User: How can a helical binder grip a β-sheet whose greasy side chains lie among charged residues and loops? The target is a Tubby C-terminal domain-containing protein from Conidiobolus coronatus, and the binder an 82-residue minibinder.

Target: MTAQFVYMVNTAEGIKSDKFIIRGPIDEVYKFQKSSWLKYNLLIDEDIEIVKVNRDTPLSYIYKLKILNNTNLINIKLYCKPFSNYKIVGSYRDETSSKDISWAWLPSNDNSGCFILTDNNNHSCNLVLARMCGLSLEDLDSGILCITQNVEEYLHLVILITSCLIWEIKS

Starting binder: MSAKEILRELEEQAREFERALKKSSSDSGTSSSSTLRQILRQLRAAIKLIRSAMADGESEEVIQSLVREIFRQIARLIEEMN

Predicted structure:
């Protein structure tokens, strides 16, 4: 079984802070908002905040992520340094396990404008964690994110929020 | 059915939605034409993602699982339109 977890993303309409509406694989609905130059959030069910994103300054290329429904995810950051791949770092810690996160969103080799998420700690070129496509500059107001079964479900929100941030940054 | 045949079928369905959008636009320019446009664009993004996975050499099993999930979600969007 090779489960695929698909999120369908559209630009939001209405108020200016609402950027994307996302429908997930269990028919849940998220809203990605830019509440200021320094703050973004992800809501579920219209109003329940599940992710906070903060930058220290408008020039910072570091986006600090707080996954509100899982305090075991510690110091999660997205690095969006100019002329570099997008990097995700952080850790997960509970009573029985500890895991370092070191991932990168890379452009797909096929010139499609898609991105592939890979694990920097694993040199296997076969390990695709996620793919994102769409929300291109001109004609599409729709995007798609797929997370593979190689990613534990408690990490899915980290991937989702980073895809939203990248799409917003590139817009 | 092979991944290439499934992709070809998805592309044909996108053309069918495009034709329906053209017909709807000429009739009224209603909220249903906005919804059809959204579905068409979502389907185009999905086709791009499937092509990317095929170009990376993903197995037929992975491609078929991806397509199954995409069809399920597109069907739900259409149902919510009504």
């Amino acid at each position: 079984m090779t489960a695929q977890f698909v999120y369908m993303v559209n630009t939001a309409e209405g108020i200016k802070s609402d950027k994307f509406i996302i429908r997930g694989p269990i028919d849940e609905v998220y809203k990605f908002q830019k509440s200021s130059w320094l703050k973004y959030n992800l809501l579920i069910d219209e109003d329940i905040e599940i992710v906070k994103v903060n930058r220290d300054t408008p020039l910072s290329y570091i986006y600090k992520l707080k996954i509100l429904n899982n305090t075991n995810l510690i110091n999660i950051k997205l690095y969006c340094k100019p002329f570099s791949n997008y990097k995700i770092v952080g850790s997960y810690r509970d009573e029985t396990s500890s895991k370092d996160i070191s991932w990168a969103w890379l452009p797909s080799n096929d010139n499609s404008g898609c991105f592939i998420l890979t694990d920097n700690n694993n040199h296997s070129c076969n390990l695709v964690l996620a793919r994102m496509c769409g929300l291109s500059l001109e004609d599409l107001d729709s995007g798609i994110l797929c997370i593979t079964q190689n990613v534990e479900e408690y990490l899915h929100l980290v991937i989702l929020i980073t895809s939203c941030l990248i799409w917003e940054i590139k817009s | 059915m092979s991944a290439k045949e499934i992709l070809r079928e998805l592309e044909e369905q996108a053309r069918e939605f495009e034709r329906a959008l053209k017909k709807s636009s000429s009739d009224s320019g209603t909220s249903s034409s906005s919804t059809l446009r959204q579905i068409l664009r979502q389907l185009r993004a999905a086709i791009k993602l499937i092509r990317s996975a095929m170009a990376d050499g993903e197995s037929e099993e992975v491609i078929q699982s991806l397509v199954r999930e995409i069809f399920r979600q597109i069907a739900r969007l259409i149902e919510e339109m009504n």

Reply: It must cover the hydrophobic surface while accommodating nearby charges. Here the binder's second and third helices face the sheet. All structures and outcomes come from computational prediction and may not reflect real binding.

User: The first step gives the binder asparagine in place of Asp56, lysine in place of Glu58 and serine in place of Glu69. Is that a downgrade?

Reply: Yes, a large predicted downgrade, with no reliable pose. Asp56 and Glu58 form salt bridges with target Arg131, so neutralizing one and reversing the other plausibly hurts. The starting design remains the baseline.

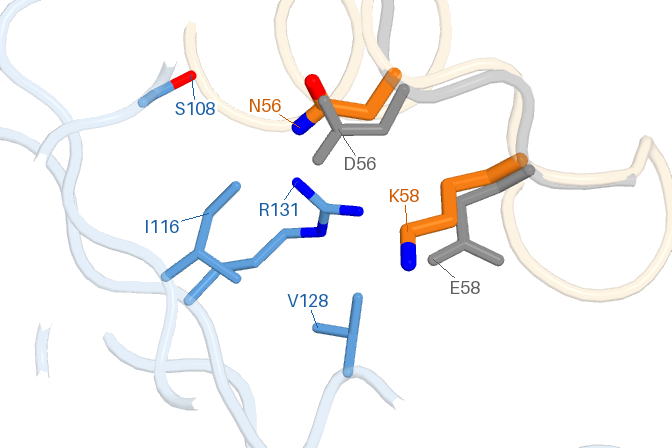
Asn56 and Lys58 overlaid on the earlier pose near target Arg131, with old side chains gray, new ones orange and target residues blue. Throughout, dashed lines are the polar contacts of just the one model drawn; the text goes by what most predictions agree on, which may be fewer bonds.

User: Does affinity rise with histidine in place of Arg41, arginine in place of Ser52, asparagine in place of Ala55 and arginine in place of Val62?

Reply: No, predicted affinity falls sharply, and placement becomes uncertain. Arg41 normally pairs with target Asp141, while Ser52 hydrogen-bonds to target Ser108 and Arg131. An arginine there may crowd and repel Arg131.

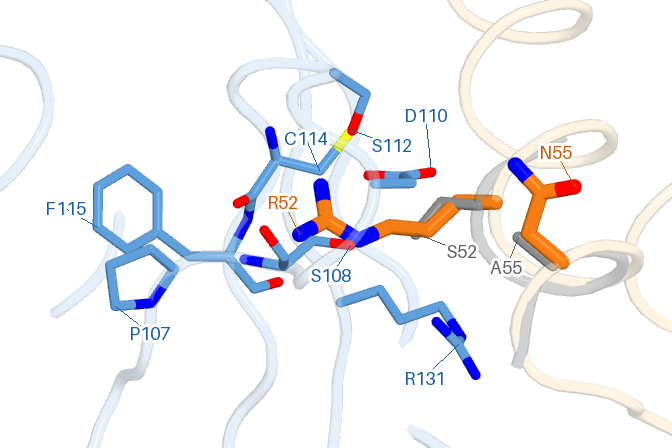
Arg52 and Asn55 overlaid on the earlier pose near target Ser108, Asp110 and Arg131.

User: Phenylalanine in place of Lys48, valine in place of Leu49, tyrosine in place of Glu61 and valine in place of Glu69: keep or toss?

Reply: Toss; modelled binding is much worse. Phe48 gains packing on target Cys133 and Leu140, but Val49, on the second helix, no longer reaches target Arg131 or Cys146. Shortening it may leave a gap.

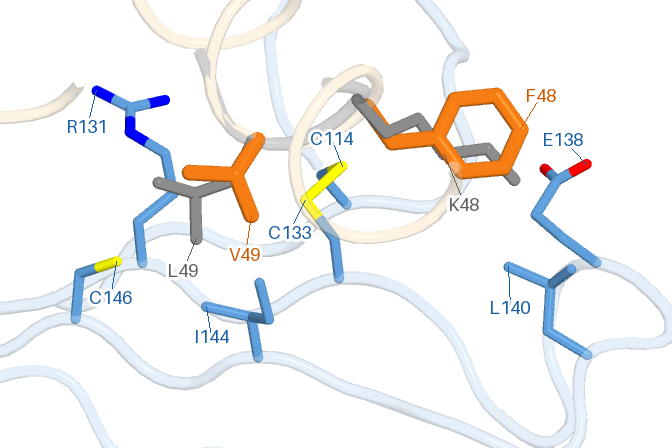
Phe48 and Val49 near target Cys133, Leu140 and Ile144.

User: Is it a downgrade to have valine in place of Arg41, isoleucine in place of Leu49, phenylalanine in place of Arg72 and tyrosine in place of Arg76?

Reply: Yes, a steep one in the prediction. The arginines' salt bridges to target Asp141 and Asp27 disappear, and Ile49 loses touch with target Arg131. Uncharged replacements probably suit those acidic edges poorly.

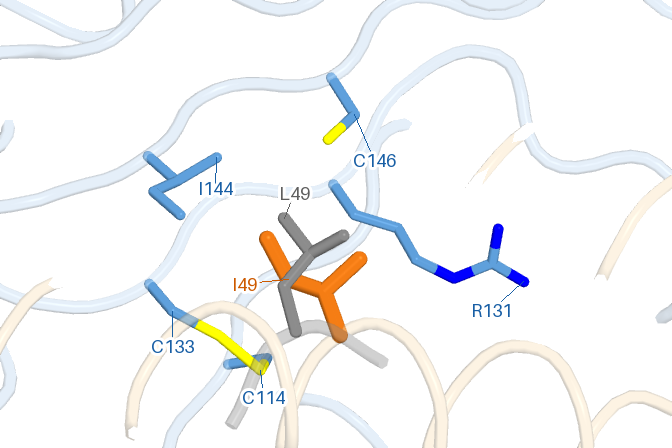
Ile49 near target Cys133, Ile144 and Cys146.

User: Is there an affinity gain from alanine in place of Leu49, proline in place of Ser52, tryptophan in place of Glu58 and valine in place of Glu61?

Reply: No, a large computed loss. The binder shifts, with Trp58 covering much of Leu49's former patch but giving up the salt bridge to target Arg131. Proline removes Ser52's hydrogen bonds and may distort the helix.

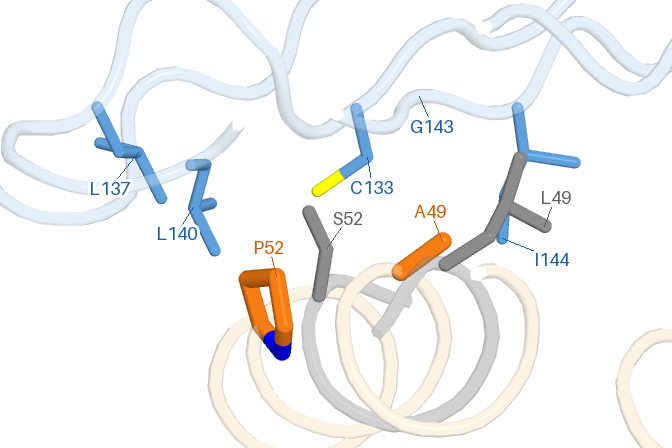
Pro52 and Ala49 near target Cys133, Leu137 and Ile144, with the old binder overlaid on the new pose.

User: Keep or toss glutamine in place of Leu49, alanine in place of Arg51, glutamine in place of Ala55 and leucine in place of Arg76?

Reply: Toss; predicted binding is far worse, without a dependable pose. Likely costs are a polar amide facing target Cys133 and Ile144, and the loss of a positive partner for target Asp27.

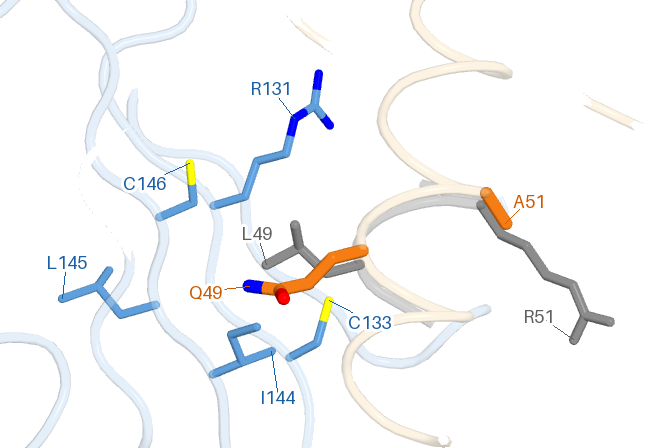
Gln49 and Ala51 overlaid on the earlier pose near target Cys133 and Ile144.

User: Should serine in place of Gln13, valine in place of Ala45, threonine in place of Val62 and histidine in place of Gln73 count as a downgrade?

Reply: No, a predicted upgrade, and the new baseline. Ala45 packs only on target Gly143, whereas Val45 also reaches Cys133, Ile144 and neighboring loop residues, apparently filling spare room. His73 preserves the hydrogen bond to target Val6's backbone and adds packing on target Arg23. Ser13 lies off the interface and Thr62 only grazes it, but this step isolates no single mutation.

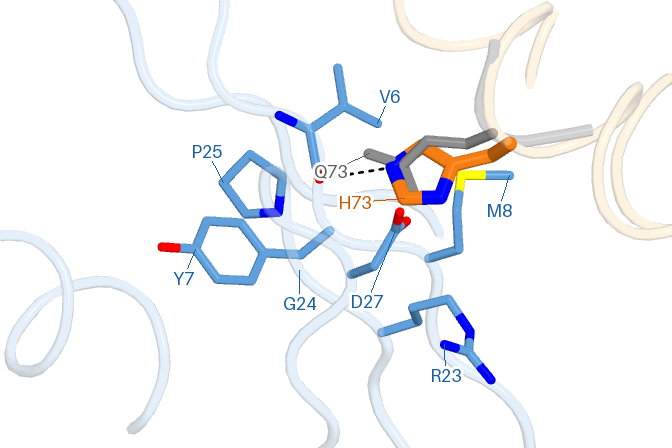
His73 near target Val6, Met8 and Arg23.

User: Does affinity improve with tyrosine in place of Arg41, isoleucine in place of Leu49, tyrosine in place of Arg72 and tyrosine in place of Arg76?

Reply: No, predicted affinity drops. Ile49 retains its packing and Tyr72 hydrogen-bonds to target Asp27, but the salt bridges to target Asp27 and Asp141 vanish, again suggesting that charge matters there.

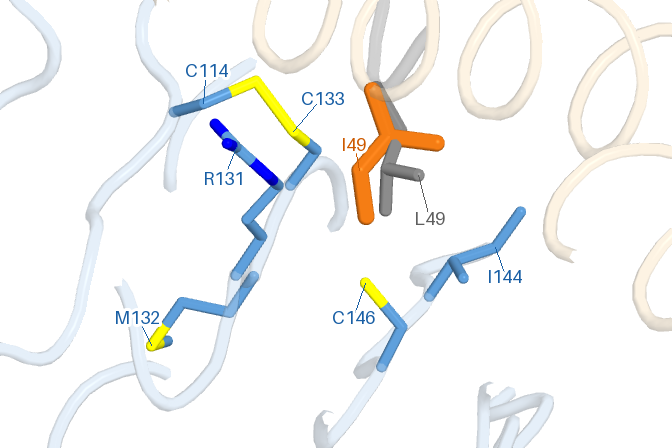
Ile49 near target Arg131, Cys133 and Ile144.

User: Valine in place of Ala46, lysine in place of Ser52, glutamine in place of Glu69 and aspartate in place of Arg76: keep or toss?

Reply: Toss; computed binding worsens greatly. Lys52 gains a salt bridge with target Asp110 but loses serine's hydrogen bond to target Arg131. Asp76 sits near target Asp27, probably turning attraction into repulsion.

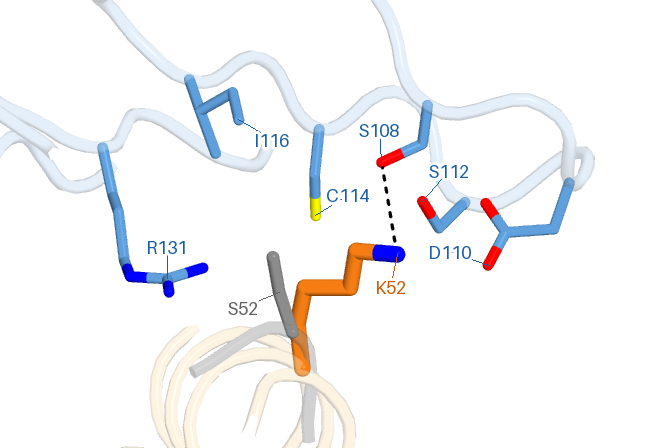
Lys52 near target Ser108, Asp110 and Arg131.

User: Is the baseline downgraded by aspartate in place of Ala53, glutamine in place of Arg68 and aspartate in place of His73?

Reply: Yes, severely in the model, which finds no convincing pose. Ala53 lies against target Arg131, and His73 against target Val6 and Met8. Burying carboxylates may cost more than nearby arginines repay.

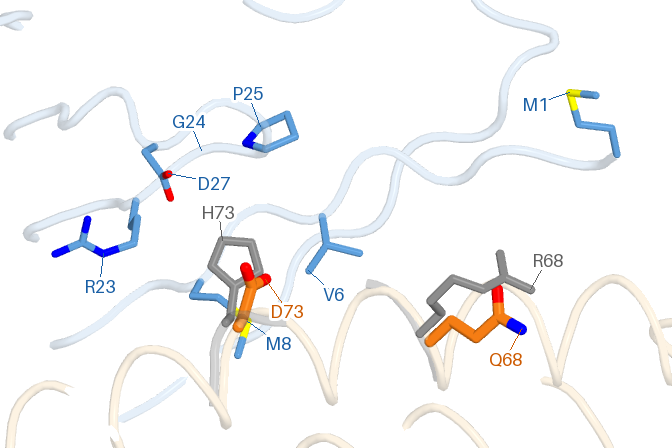
Asp73 and Gln68 with target Val6, Met8 and Arg23.

User: Do leucine in place of Ala46, glutamine in place of Leu49 and tyrosine in place of Ser52 raise affinity?

Reply: No, expected affinity plunges, and the pose is unresolved. Glutamine again replaces a hydrophobic contact, while tyrosine may be too bulky for serine's spot beside target Ser108 and Cys114.

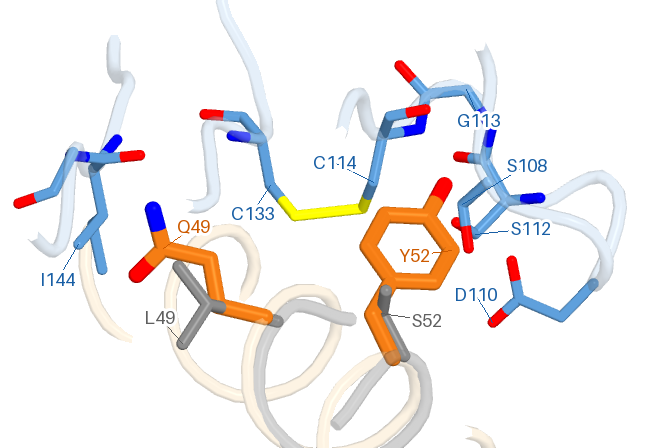
Gln49 and Tyr52 overlaid on the earlier pose near target Ser108, Cys114 and Cys133.

User: Keep or toss methionine in place of Ala53, phenylalanine in place of Leu66 and valine in place of Ile70?

Reply: Keep; predicted binding improves, making this the baseline. On the third helix, Leu66 touches only target Cys146, whereas Phe66 also spans Gln4, Val6 and Ile144. Val70 moves from target Val6 to Met8, and Met53 stays against target Arg131. The ring's broader coverage plausibly helps, though the mutations share the credit.

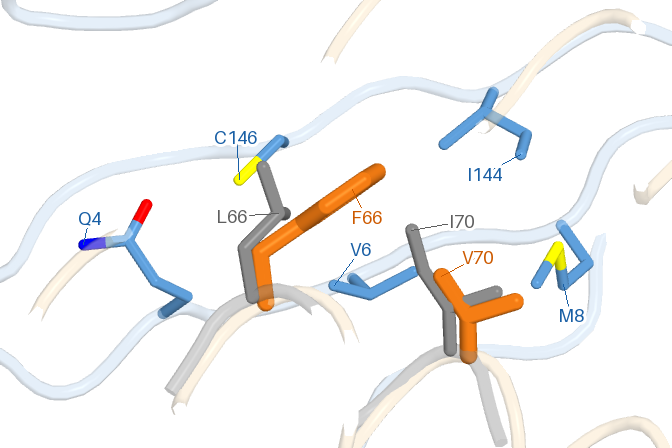
Phe66 and Val70 near target Val6, Met8, Ile144 and Cys146.

User: Would serine in place of Gln42, tyrosine in place of Ala46, methionine in place of Leu49 and leucine in place of Met53 be a downgrade?

Reply: Yes, a major predicted one. Ser42 loses target Met8, and Ser52 its hydrogen bond to target Ser108. Yet Tyr46 gains packing and Met49 keeps most of leucine's, so the contacts leave the size of the drop unexplained.

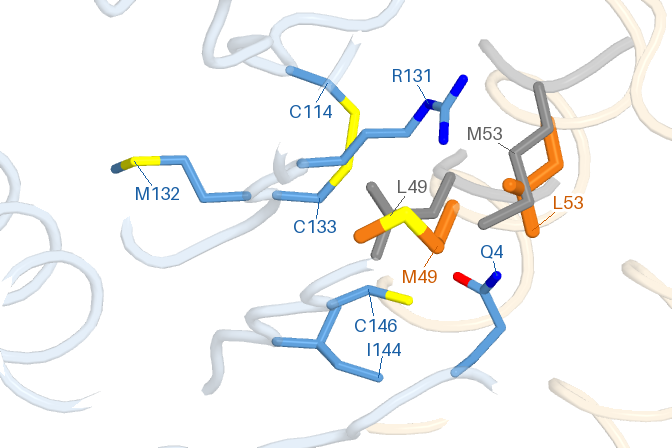
Met49 and Leu53 near target Arg131, Cys133 and Ile144.

User: Is affinity higher with glutamate in place of Arg41, tyrosine in place of Val45, tryptophan in place of His73 and glutamine in place of Arg76?

Reply: No, it is predicted to be far lower, with no trustworthy placement. Glu41 would face the like charge of target Asp141, and the large rings may overfill the spaces valine and histidine occupy.

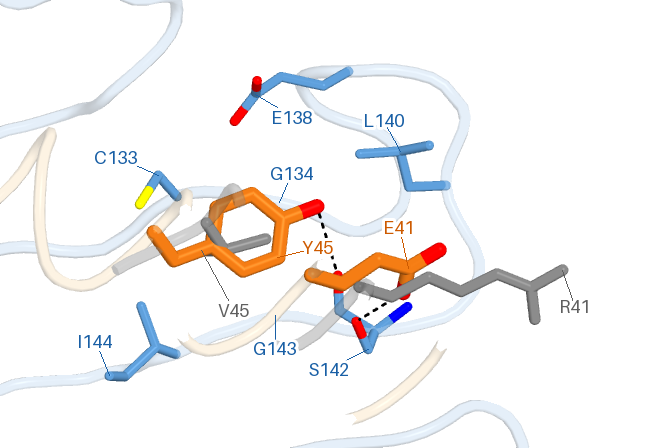
Tyr45 and Glu41 near target Cys133, Gly143 and Ile144.

User: Histidine in place of Ala46, alanine in place of Leu49, leucine in place of Arg51 and arginine in place of His73: keep or toss?

Reply: Toss; modelled binding is much weaker. Arg73 adds hydrogen bonds to the backbone of target Arg23 and Gly24, but Ala49 retains only target Ile144. The extra bonds may not offset that lost packing.

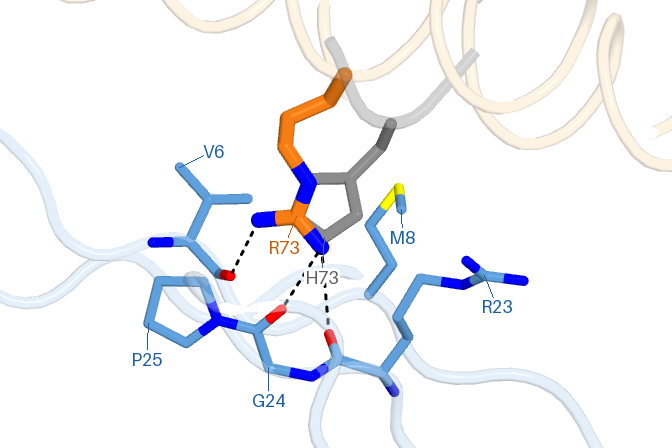
Arg73 near target Val6, Arg23 and Gly24.

User: Which design is best overall, and what does this target want?

Reply: The predictions favor the baseline carrying Ser13, Val45, Met53, Thr62, Phe66, Val70 and His73, whose interface is confidently modelled.

Final binder: MSAKEILRELEESAREFERALKKSSSDSGTSSSSTLRQILRQLRVAIKLIRSMMADGESEETIQSFVREVFRHIARLIEEMN

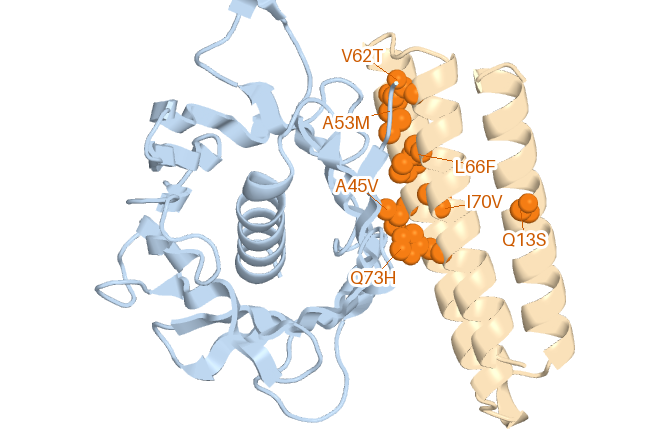
The final complex, with the target pale blue, the binder pale orange and side chains changed from the start as orange spheres.

They favor a hydrophobic center, with binder Val45, Leu49, Phe66 and Val70 covering the sheet around target Cys133, Ile144, Cys146, Val6 and Met8. Beside it, binder His73 and Ser52 offer hydrogen bonds from modest-sized side chains. At the rim they favor complementary charges: binder Asp56 and Glu58 for target Arg131, Arg41 for target Asp141, and Arg72 and Arg76 for target Asp27.

They disfavor removing or reversing those charges, replacing Leu49 or Ser52, enlarging Ala46, and placing large aromatics at binder positions 45 and 73. Because the mutations always come in groups, each preference remains an inference.